# Side-chain swaps in a nanobody against a bacterial cyclophilin-like protein

The target is a bacterial cyclophilin-like domain-containing protein.

Target sequence, possibly a single domain: MKIQLSAGQTVLTATLLDNPTSRDFMALLPLTLTLKDYARTEKISDPPRKLSTEGAPPGSNASAGDITLYAPWGNLAIFYKDFGYASGLIPLGRIDSGVDMLAHLEGDVTFERIED

Starting nanobody (VHH), numbered sequentially: EVQLVESGGGLVQPGGSLTLSCAASGFTVSSNPMAWYRQAPGKKRELVAGIYTDGSTKYADSVKGRFTISRDNAKNSVYLQMNSLRAEDTAVYYCAADVITYYDTPTLKQYWGQGTLVTVSS

In silico complex, binder last:
Amino acid sequence: MKIQLSAGQTVLTATLLDNPTSRDFMALLPLTLTLKDYARTEKISDPPRKLSTEGAPPGSNASAGDITLYAPWGNLAIFYKDFGYASGLIPLGRIDSGVDMLAHLEGDVTFERIED
Amino acid sequence: EVQLVESGGGLVQPGGSLTLSCAASGFTVSSNPMAWYRQAPGKKRELVAGIYTDGSTKYADSVKGRFTISRDNAKNSVYLQMNSLRAEDTAVYYCAADVITYYDTPTLKQYWGQGTLVTVSS
Repeated sequence: MKIQLSAGQTVLTATLLDNPTSRDFMALLPLTLTLKDYARTEKISDPPRKLSTEGAPPGSNASAGDITLYAPWGNLAIFYKDFGYASGLIPLGRIDSGVDMLAHLEGDVTFERIED
Repeated sequence: EVQLVESGGGLVQPGGSLTLSCAASGFTVSSNPMAWYRQAPGKKRELVAGIYTDGSTKYADSVKGRFTISRDNAKNSVYLQMNSLRAEDTAVYYCAADVITYYDTPTLKQYWGQGTLVTVSS
């Protein structure tokens, strides 16, 4: 299942996993979120509604390009650097291409469904 | 050893105010995200307020405008000022820290206090 992230002239595509959390995120699209940098490893933003954590693992690792939900704070986290185990981290999908541009994304980013 | 000790809970009338404190040891509160959670009987634990390392804050919609999270770096402590309390605020309140270790790959671990009970009743 494919989505697009766009900010100005920057366009990235991503592929989402099929789980309860990712389905809740897909149901919110199209969606514009303001991204901010956290820990120099990831971009974060709050979804407009809480996403389901049903069936989620107790935690996970993250790699550059991973799209995740951090369940304890309820925020979306999109990694542009590798991150070790984080309790409550739920994988949603990953960026297909353009991961190196993630570190430069600031402000509003529009997420939309696209055709495979 | 990481420890978080909450205090300040108690019985308060609706409309009243209460300040919760969380004393931290084993890490520095200014260097790690800190949060208050609460759990009412029969409900899931929910985030009430958080403070990022840069000082920016986040609040649950149900407490915005009534609760304020703050920290005192000199005392290595975090506070939750609760005003205009309602019966719905009755819960055990927990202090939590998101501590990142930076050995090889950064890793996050949450630490929790034992909780302090707040009862809002007339």

All structures and outcomes here are computed by a structure prediction model, and none has been tested experimentally.

## 1. T105S + Q110I

In the binder's CDR3 loop, T105 rests against target F83 and G84, and Q110 against target P72. The design ranks higher than the starting nanobody and becomes the baseline.

S105 only grazes G84, whereas I110 keeps P72 and also reaches target S87. Binder L108 gains a backbone hydrogen bond to S87, and binder P33 loses contact with target Y38. Isoleucine plausibly suits the nonpolar proline ring better than glutamine does, although neither swap is tested alone.

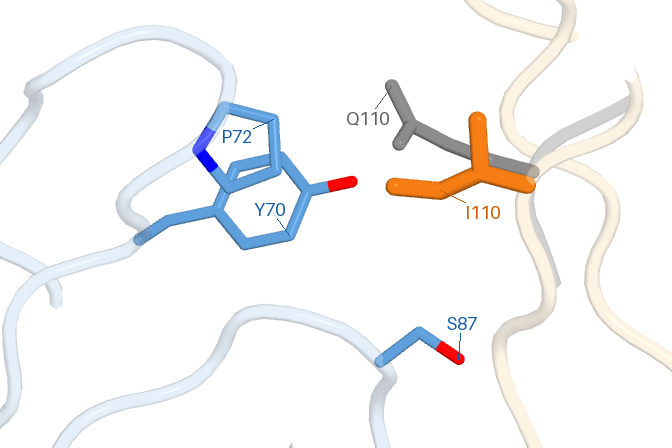
Q110I beside target Y70, P72 and S87, with the old side chain in gray, the new one in orange and target residues in blue. These views use one predicted model apiece and draw its polar contacts as dashes; a bond that most other predictions lack is treated as absent in the text.

## 2. L108N + I110R

Binder L108 lies against target Y70, F83 and A86 while its backbone pairs with Y85 and S87. Binder I110 touches target P72 and S87. Computed binding goes down sharply, and the baseline is kept.

The model cannot place this binder reliably. Putting polar and charged groups in place of two hydrophobic side chains probably removes packing that holds CDR3 on the target.

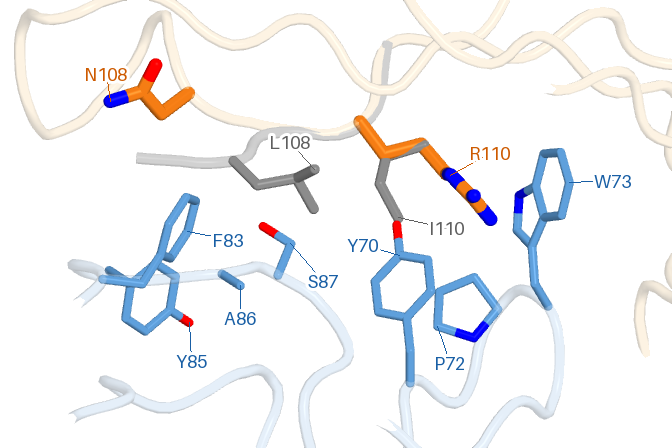
L108N + I110R overlaid on the baseline pose, near target Y70, P72, F83 and S87.

## 3. Y52R + Y103G

Binder Y52, in CDR2, contacts target Y38, I44 and W73, while Y103 in CDR3 has no lasting target contact. This design is superior by the score, and both swaps are carried forward.

R52 keeps the same partners despite the nearby positive charge of target K36, and binder K58 now packs against target D46. Arginine's long chain and flat end can apparently stand in for a ring. The gain could arise there or from a change in the loop at G103.

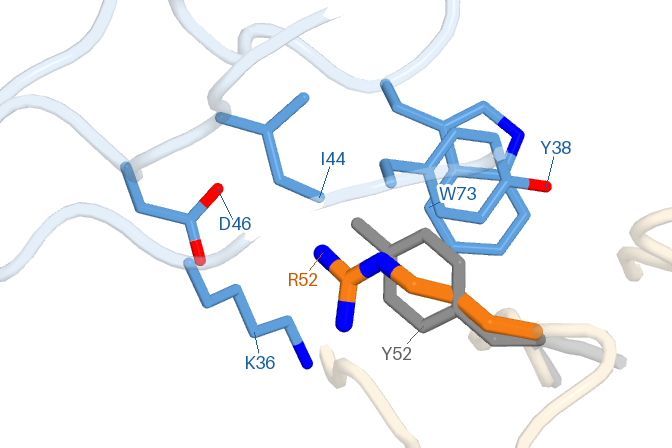
Y52R among target K36, Y38, I44, D46 and W73.

## 4. L108M + I110T

Binder L108 sits against target Y70, F83 and A86, and binder I110 against P72 and S87. The swaps are predicted to destabilize the complex and are dropped.

M108 retains leucine's packing partners but loses the backbone pairing with S87, and T110 only brushes Y70. Binder Y37 loses its hydrogen bond to the P72 backbone, and CDR2 loses packing with target Y38 and D46. A flexible methionine and a smaller, more polar threonine may seat the binder less firmly.

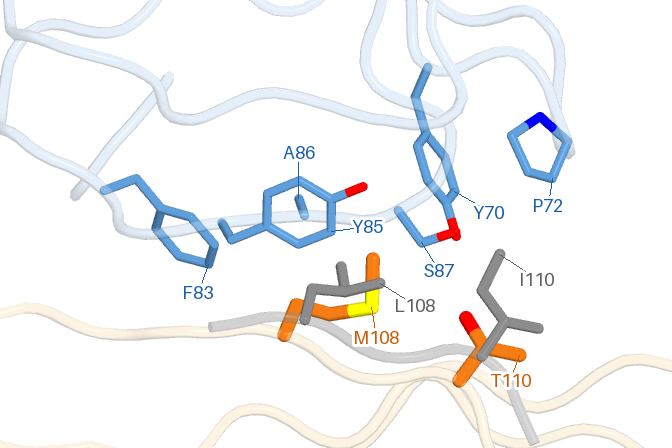
L108M + I110T with target Y70, P72, F83, A86 and S87.

## 5. P106Y + K109A

In CDR3, P106 leans on target F83 and shares a backbone hydrogen bond with G84, while K109 skims target S87. The design ranks far lower, so the baseline stands.

Y106 still touches F83, but the G84 bond is gone and A109 has no steady partner. Distant contacts with target K36, Y38 and W73 also disappear. This suggests that the whole binder shifts, perhaps to accommodate the tyrosine ring.

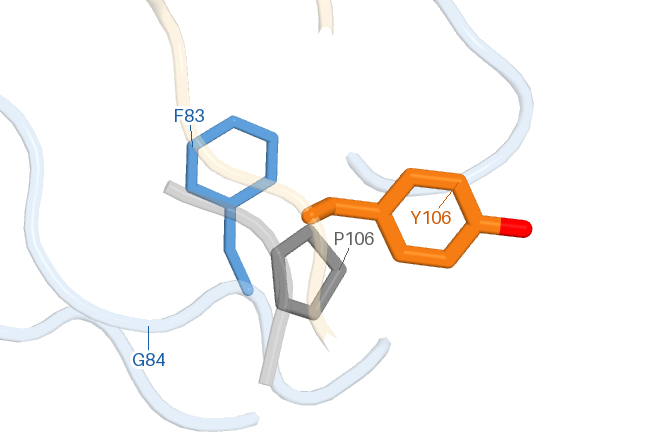
P106Y next to target F83 and G84.

## 6. K58Q + P106F

K58, in CDR2, forms a salt bridge with target D46 and a hydrogen bond to the W73 backbone, and lies against both residues. Binder P106 engages target F83 and G84. By the model, the design is much less likely to bind, and it is set aside.

No dependable binding arrangement emerges. Neutral glutamine cannot form the salt bridge, and phenylalanine may be awkwardly large at 106. Either could account for the loss.

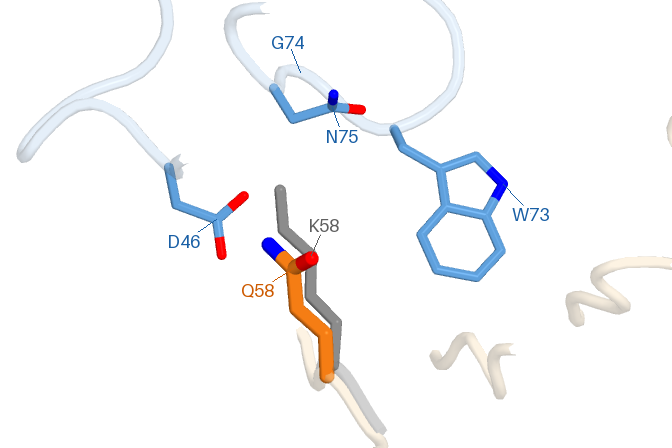
K58Q superimposed on the baseline pose, with target D46, W73, G74 and N75.

## 7. A35K + P106Y

A35, in CDR1, sets its methyl group against target W73, and binder P106 meets target F83 and G84. The result is far inferior by the score, and neither swap is retained.

The binder's position is too uncertain for contacts to be read. A long, charged lysine probably crowds W73. However, P106Y also appears in design 5, so A35K cannot be singled out.

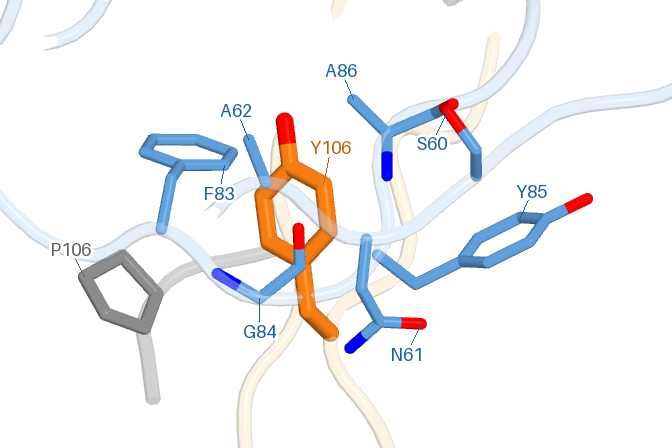
P106Y laid onto the baseline pose, near target N61, F83, G84 and Y85.

## 8. P106G + K109E

Binder P106 contacts target F83 and the G84 backbone, and binder K109 lies at the edge of target S87. Computed binding is essentially unchanged, and the baseline stays.

G106 gives up the F83 packing and pairs with the backbone of target Y85 instead of G84. E109 forms a hydrogen bond to S87, while binder T107 loses Y85. These gains and losses may cancel, and proline appears dispensable at 106, at least in this combination.

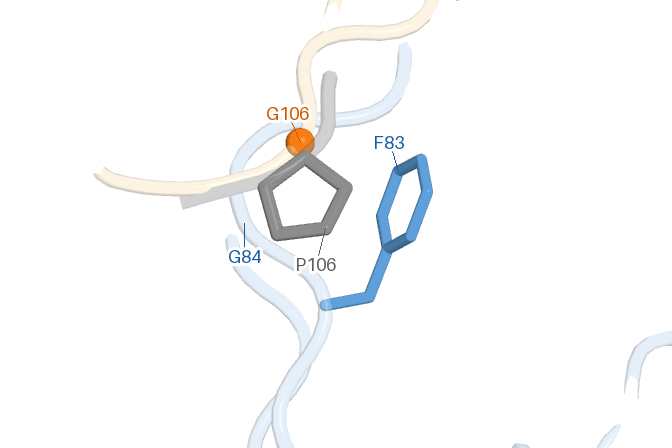
P106G beside target F83 and G84.

## 9. P33V + T107M

P33 in CDR1 touches target W73, and T107 in CDR3 touches target Y85. The pair is predicted to destabilize the complex strongly and is not kept.

Both new side chains keep those partners, and binder Y37 gains packing with target P72. Elsewhere, binder D98 loses its hydrogen bond to W73, and CDR2 loses packing with target I44 and D46. A disturbed fit around W73 is plausible, but contacts at the swapped sites do not explain so large a drop.

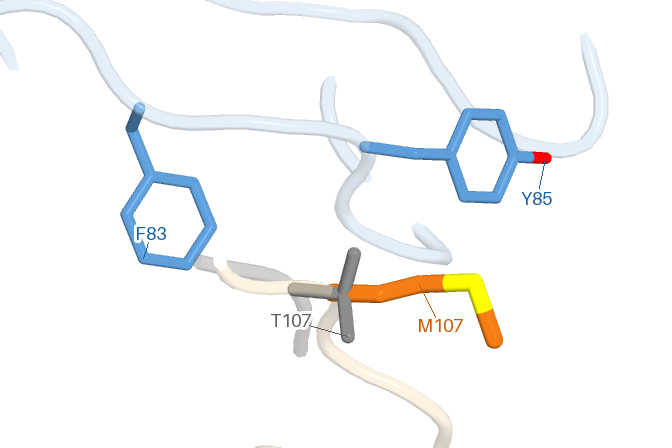
T107M with target F83 and Y85.

## 10. R52F + L108F

Binder R52 lies across target Y38, I44 and W73, and binder L108 nestles among target Y70, F83 and A86. The design ranks far below the baseline, which is retained.

The model settles on no trustworthy pose. Because the similarly aromatic tyrosine fits at 52 in the starting nanobody, suspicion falls mainly on F108, whose rigid ring may not fit the space that leucine occupies.

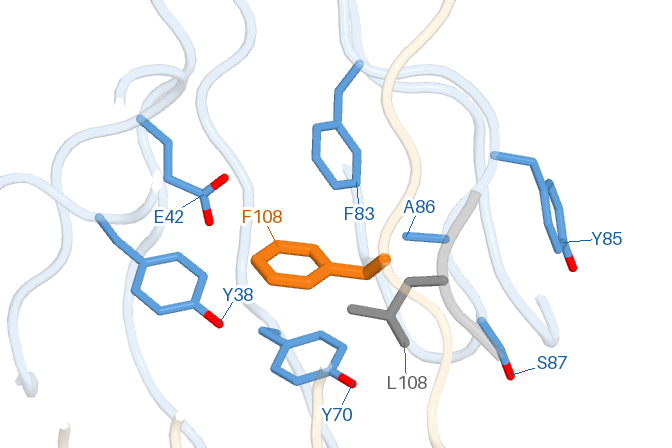
L108F amid target Y38, Y70, F83 and A86.

## 11. G50N + L108Y

G50, in CDR2, makes only glancing contact with target W73, while binder L108 rests on target Y70, F83 and A86. Computed binding drops steeply, and both swaps are discarded.

The complex is again poorly defined. As in design 10, a ring at 108 may overfill the site. Adding a side chain at 50 could also obstruct W73.

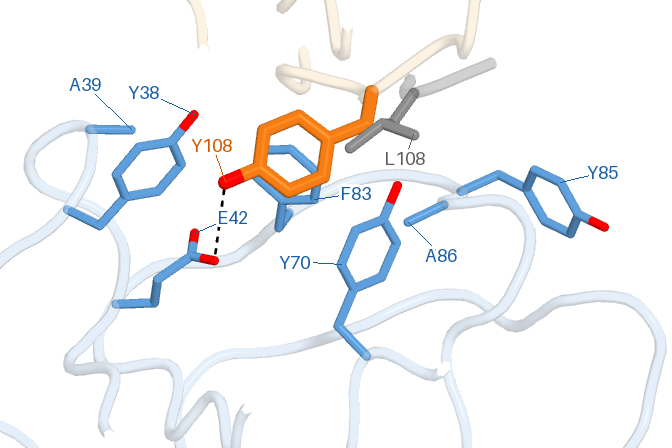
L108Y surrounded by target Y38, E42, Y70, F83 and A86.

## 12. S105G + P106N

Binder S105 lightly brushes target F83 and G84, and binder P106 has its F83 packing and G84 backbone bond. By the model, this design is more likely to bind, and it becomes the baseline.

N106 stays against F83, pairs its backbone with target F83 and Y85, and adds a side-chain hydrogen bond to the F83 backbone. G105 only grazes F83, and binder T107 loses Y85. The loop seems to pair more fully with the edge of this target strand, possibly helped by glycine's flexibility, though the two contributions cannot be separated.

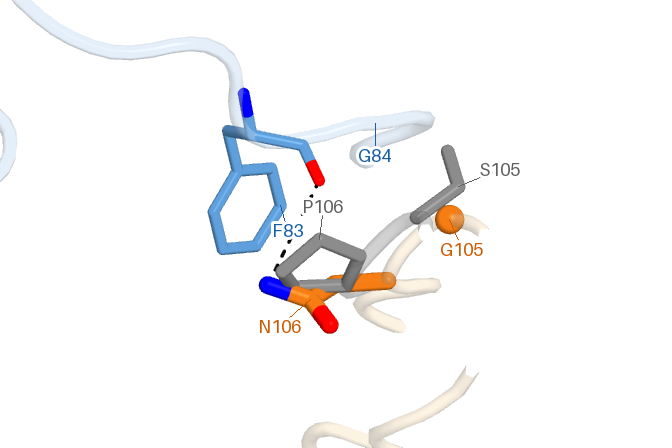
S105G + P106N alongside target F83 and G84.

## 13. I51R + N106Y

I51, in CDR2, has marginal contact with target W73, and binder N106 is hydrogen-bonded to target F83 and Y85. The design is inferior by the score and is not adopted.

R51 remains peripheral to W73. Y106 keeps the F83 packing and Y85 backbone bond but loses the hydrogen bonds to F83. That loss is a likely cause, although arginine at the normally inward-facing position 51 could also strain the nanobody's fold.

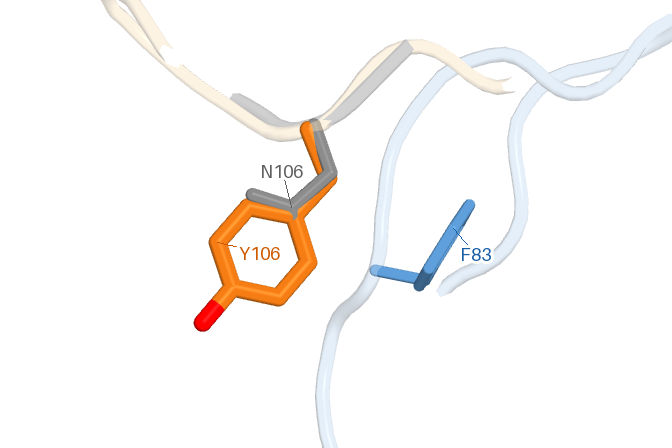
N106Y next to target F83.

## 14. G50Y + N106E

Binder G50 just reaches target W73, while binder N106 runs along target F83 and Y85. A large destabilization of the complex is predicted, leaving the baseline in place.

The model gives no reliable placement. As in design 11, there may be no room for a larger residue at 50. Glutamate also lacks the amide with which asparagine can donate a hydrogen bond to the target backbone.

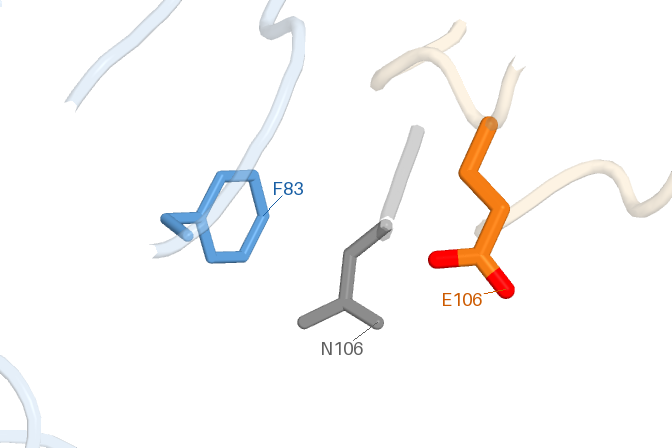
N106E overlaid on the baseline pose, beside target F83.

## 15. R52Y + K109E

Binder R52 contacts target Y38, I44 and W73, and binder K109 faintly touches target S87. The design ranks about level with the baseline, which is kept.

Y52 covers the same residues as arginine, E109 skims target Y85 and S87, and binder K58 loses its packing against target D46 and W73. Together with design 8, this suggests that charge at 109 matters little. Position 52 seems to accept either side chain, which cautions against crediting design 3 to arginine alone.

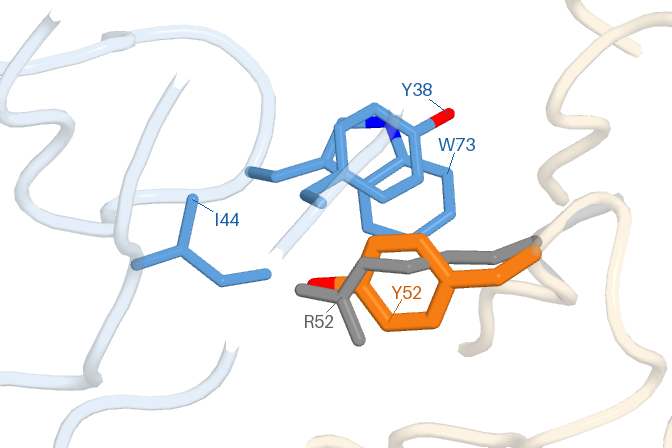
R52Y with target Y38, I44 and W73.

## 16. P33G + D98L

Binder P33 rests on target W73. D98, in CDR3, forms hydrogen bonds to target Y70 and W73 and also lies against Y70. Computed binding goes down markedly, and the swaps are dropped.

G33 makes no steady contact. L98 touches both rings but cannot replace the hydrogen bonds, and binder L108 loses a backbone bond to target S87. Hydrophobic contact apparently does not make up for the combined loss of proline packing and polar bonds.

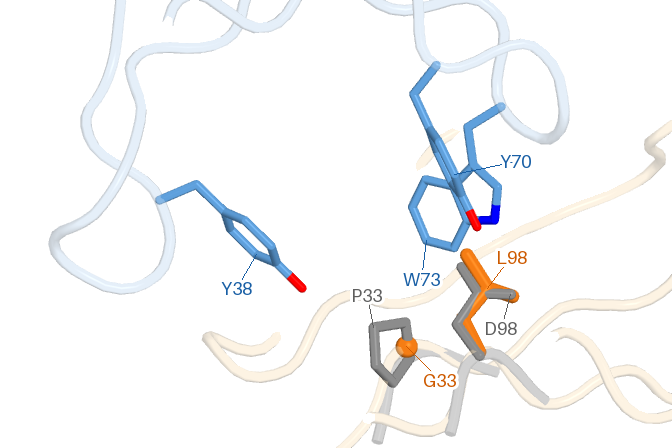
P33G + D98L near target Y38, Y70 and W73.

## The overall best design

Design 12 is the best overall. It ranks far higher than the starting nanobody, and its interface is predicted with confidence. Relative to the start, it carries Y52R + Y103G + T105G + P106N + Q110I.

Final sequence: EVQLVESGGGLVQPGGSLTLSCAASGFTVSSNPMAWYRQAPGKKRELVAGIRTDGSTKYADSVKGRFTISRDNAKNSVYLQMNSLRAEDTAVYYCAADVITYGDGNTLKIYWGQGTLVTVSS

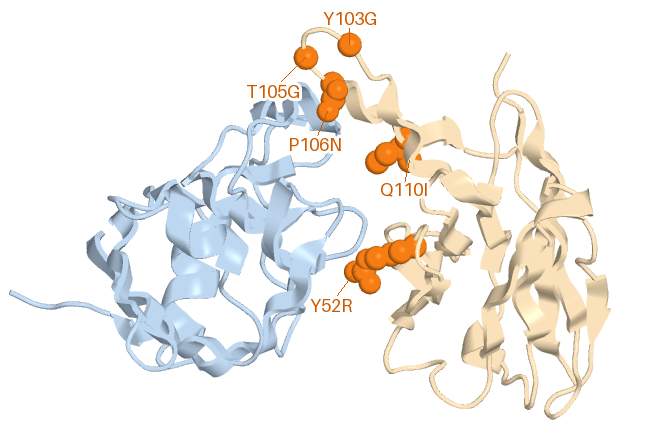
The whole final complex, with the target in pale blue, the binder in pale orange and side chains that differ from the start as orange spheres.

## What the predictions favor

Because swaps are always made in pairs, preferences at single positions are inferences. Around target W73, the predictions favor a close enclosure by binder P33, A35, framework L47, R52 and K58, with glycine left at 50. Arginine or tyrosine can serve at 52, bridging to target Y38 and I44. Polar contacts complete this patch: binder D98 bonds to target Y70 and W73, binder K58 to target D46 and the W73 backbone, and framework Y37 to the backbone of target P72.

Along the target strand from F83 to S87, the predictions favor a CDR3 that pairs backbone to backbone. The best combination has glycine at 105, hydrogen-bonding asparagine at 106, and aliphatic side chains at I100, L108 and I110. Leucine at 108 appears especially important, since every design that replaces it ranks lower. Position 109 tolerates either charge, and 103 appears not to need a side chain.

The predictions argue against aromatic rings at 106 or 108, polar replacements at 108 or 110, larger residues at 35 or 50, and giving up P33, K58 or D98.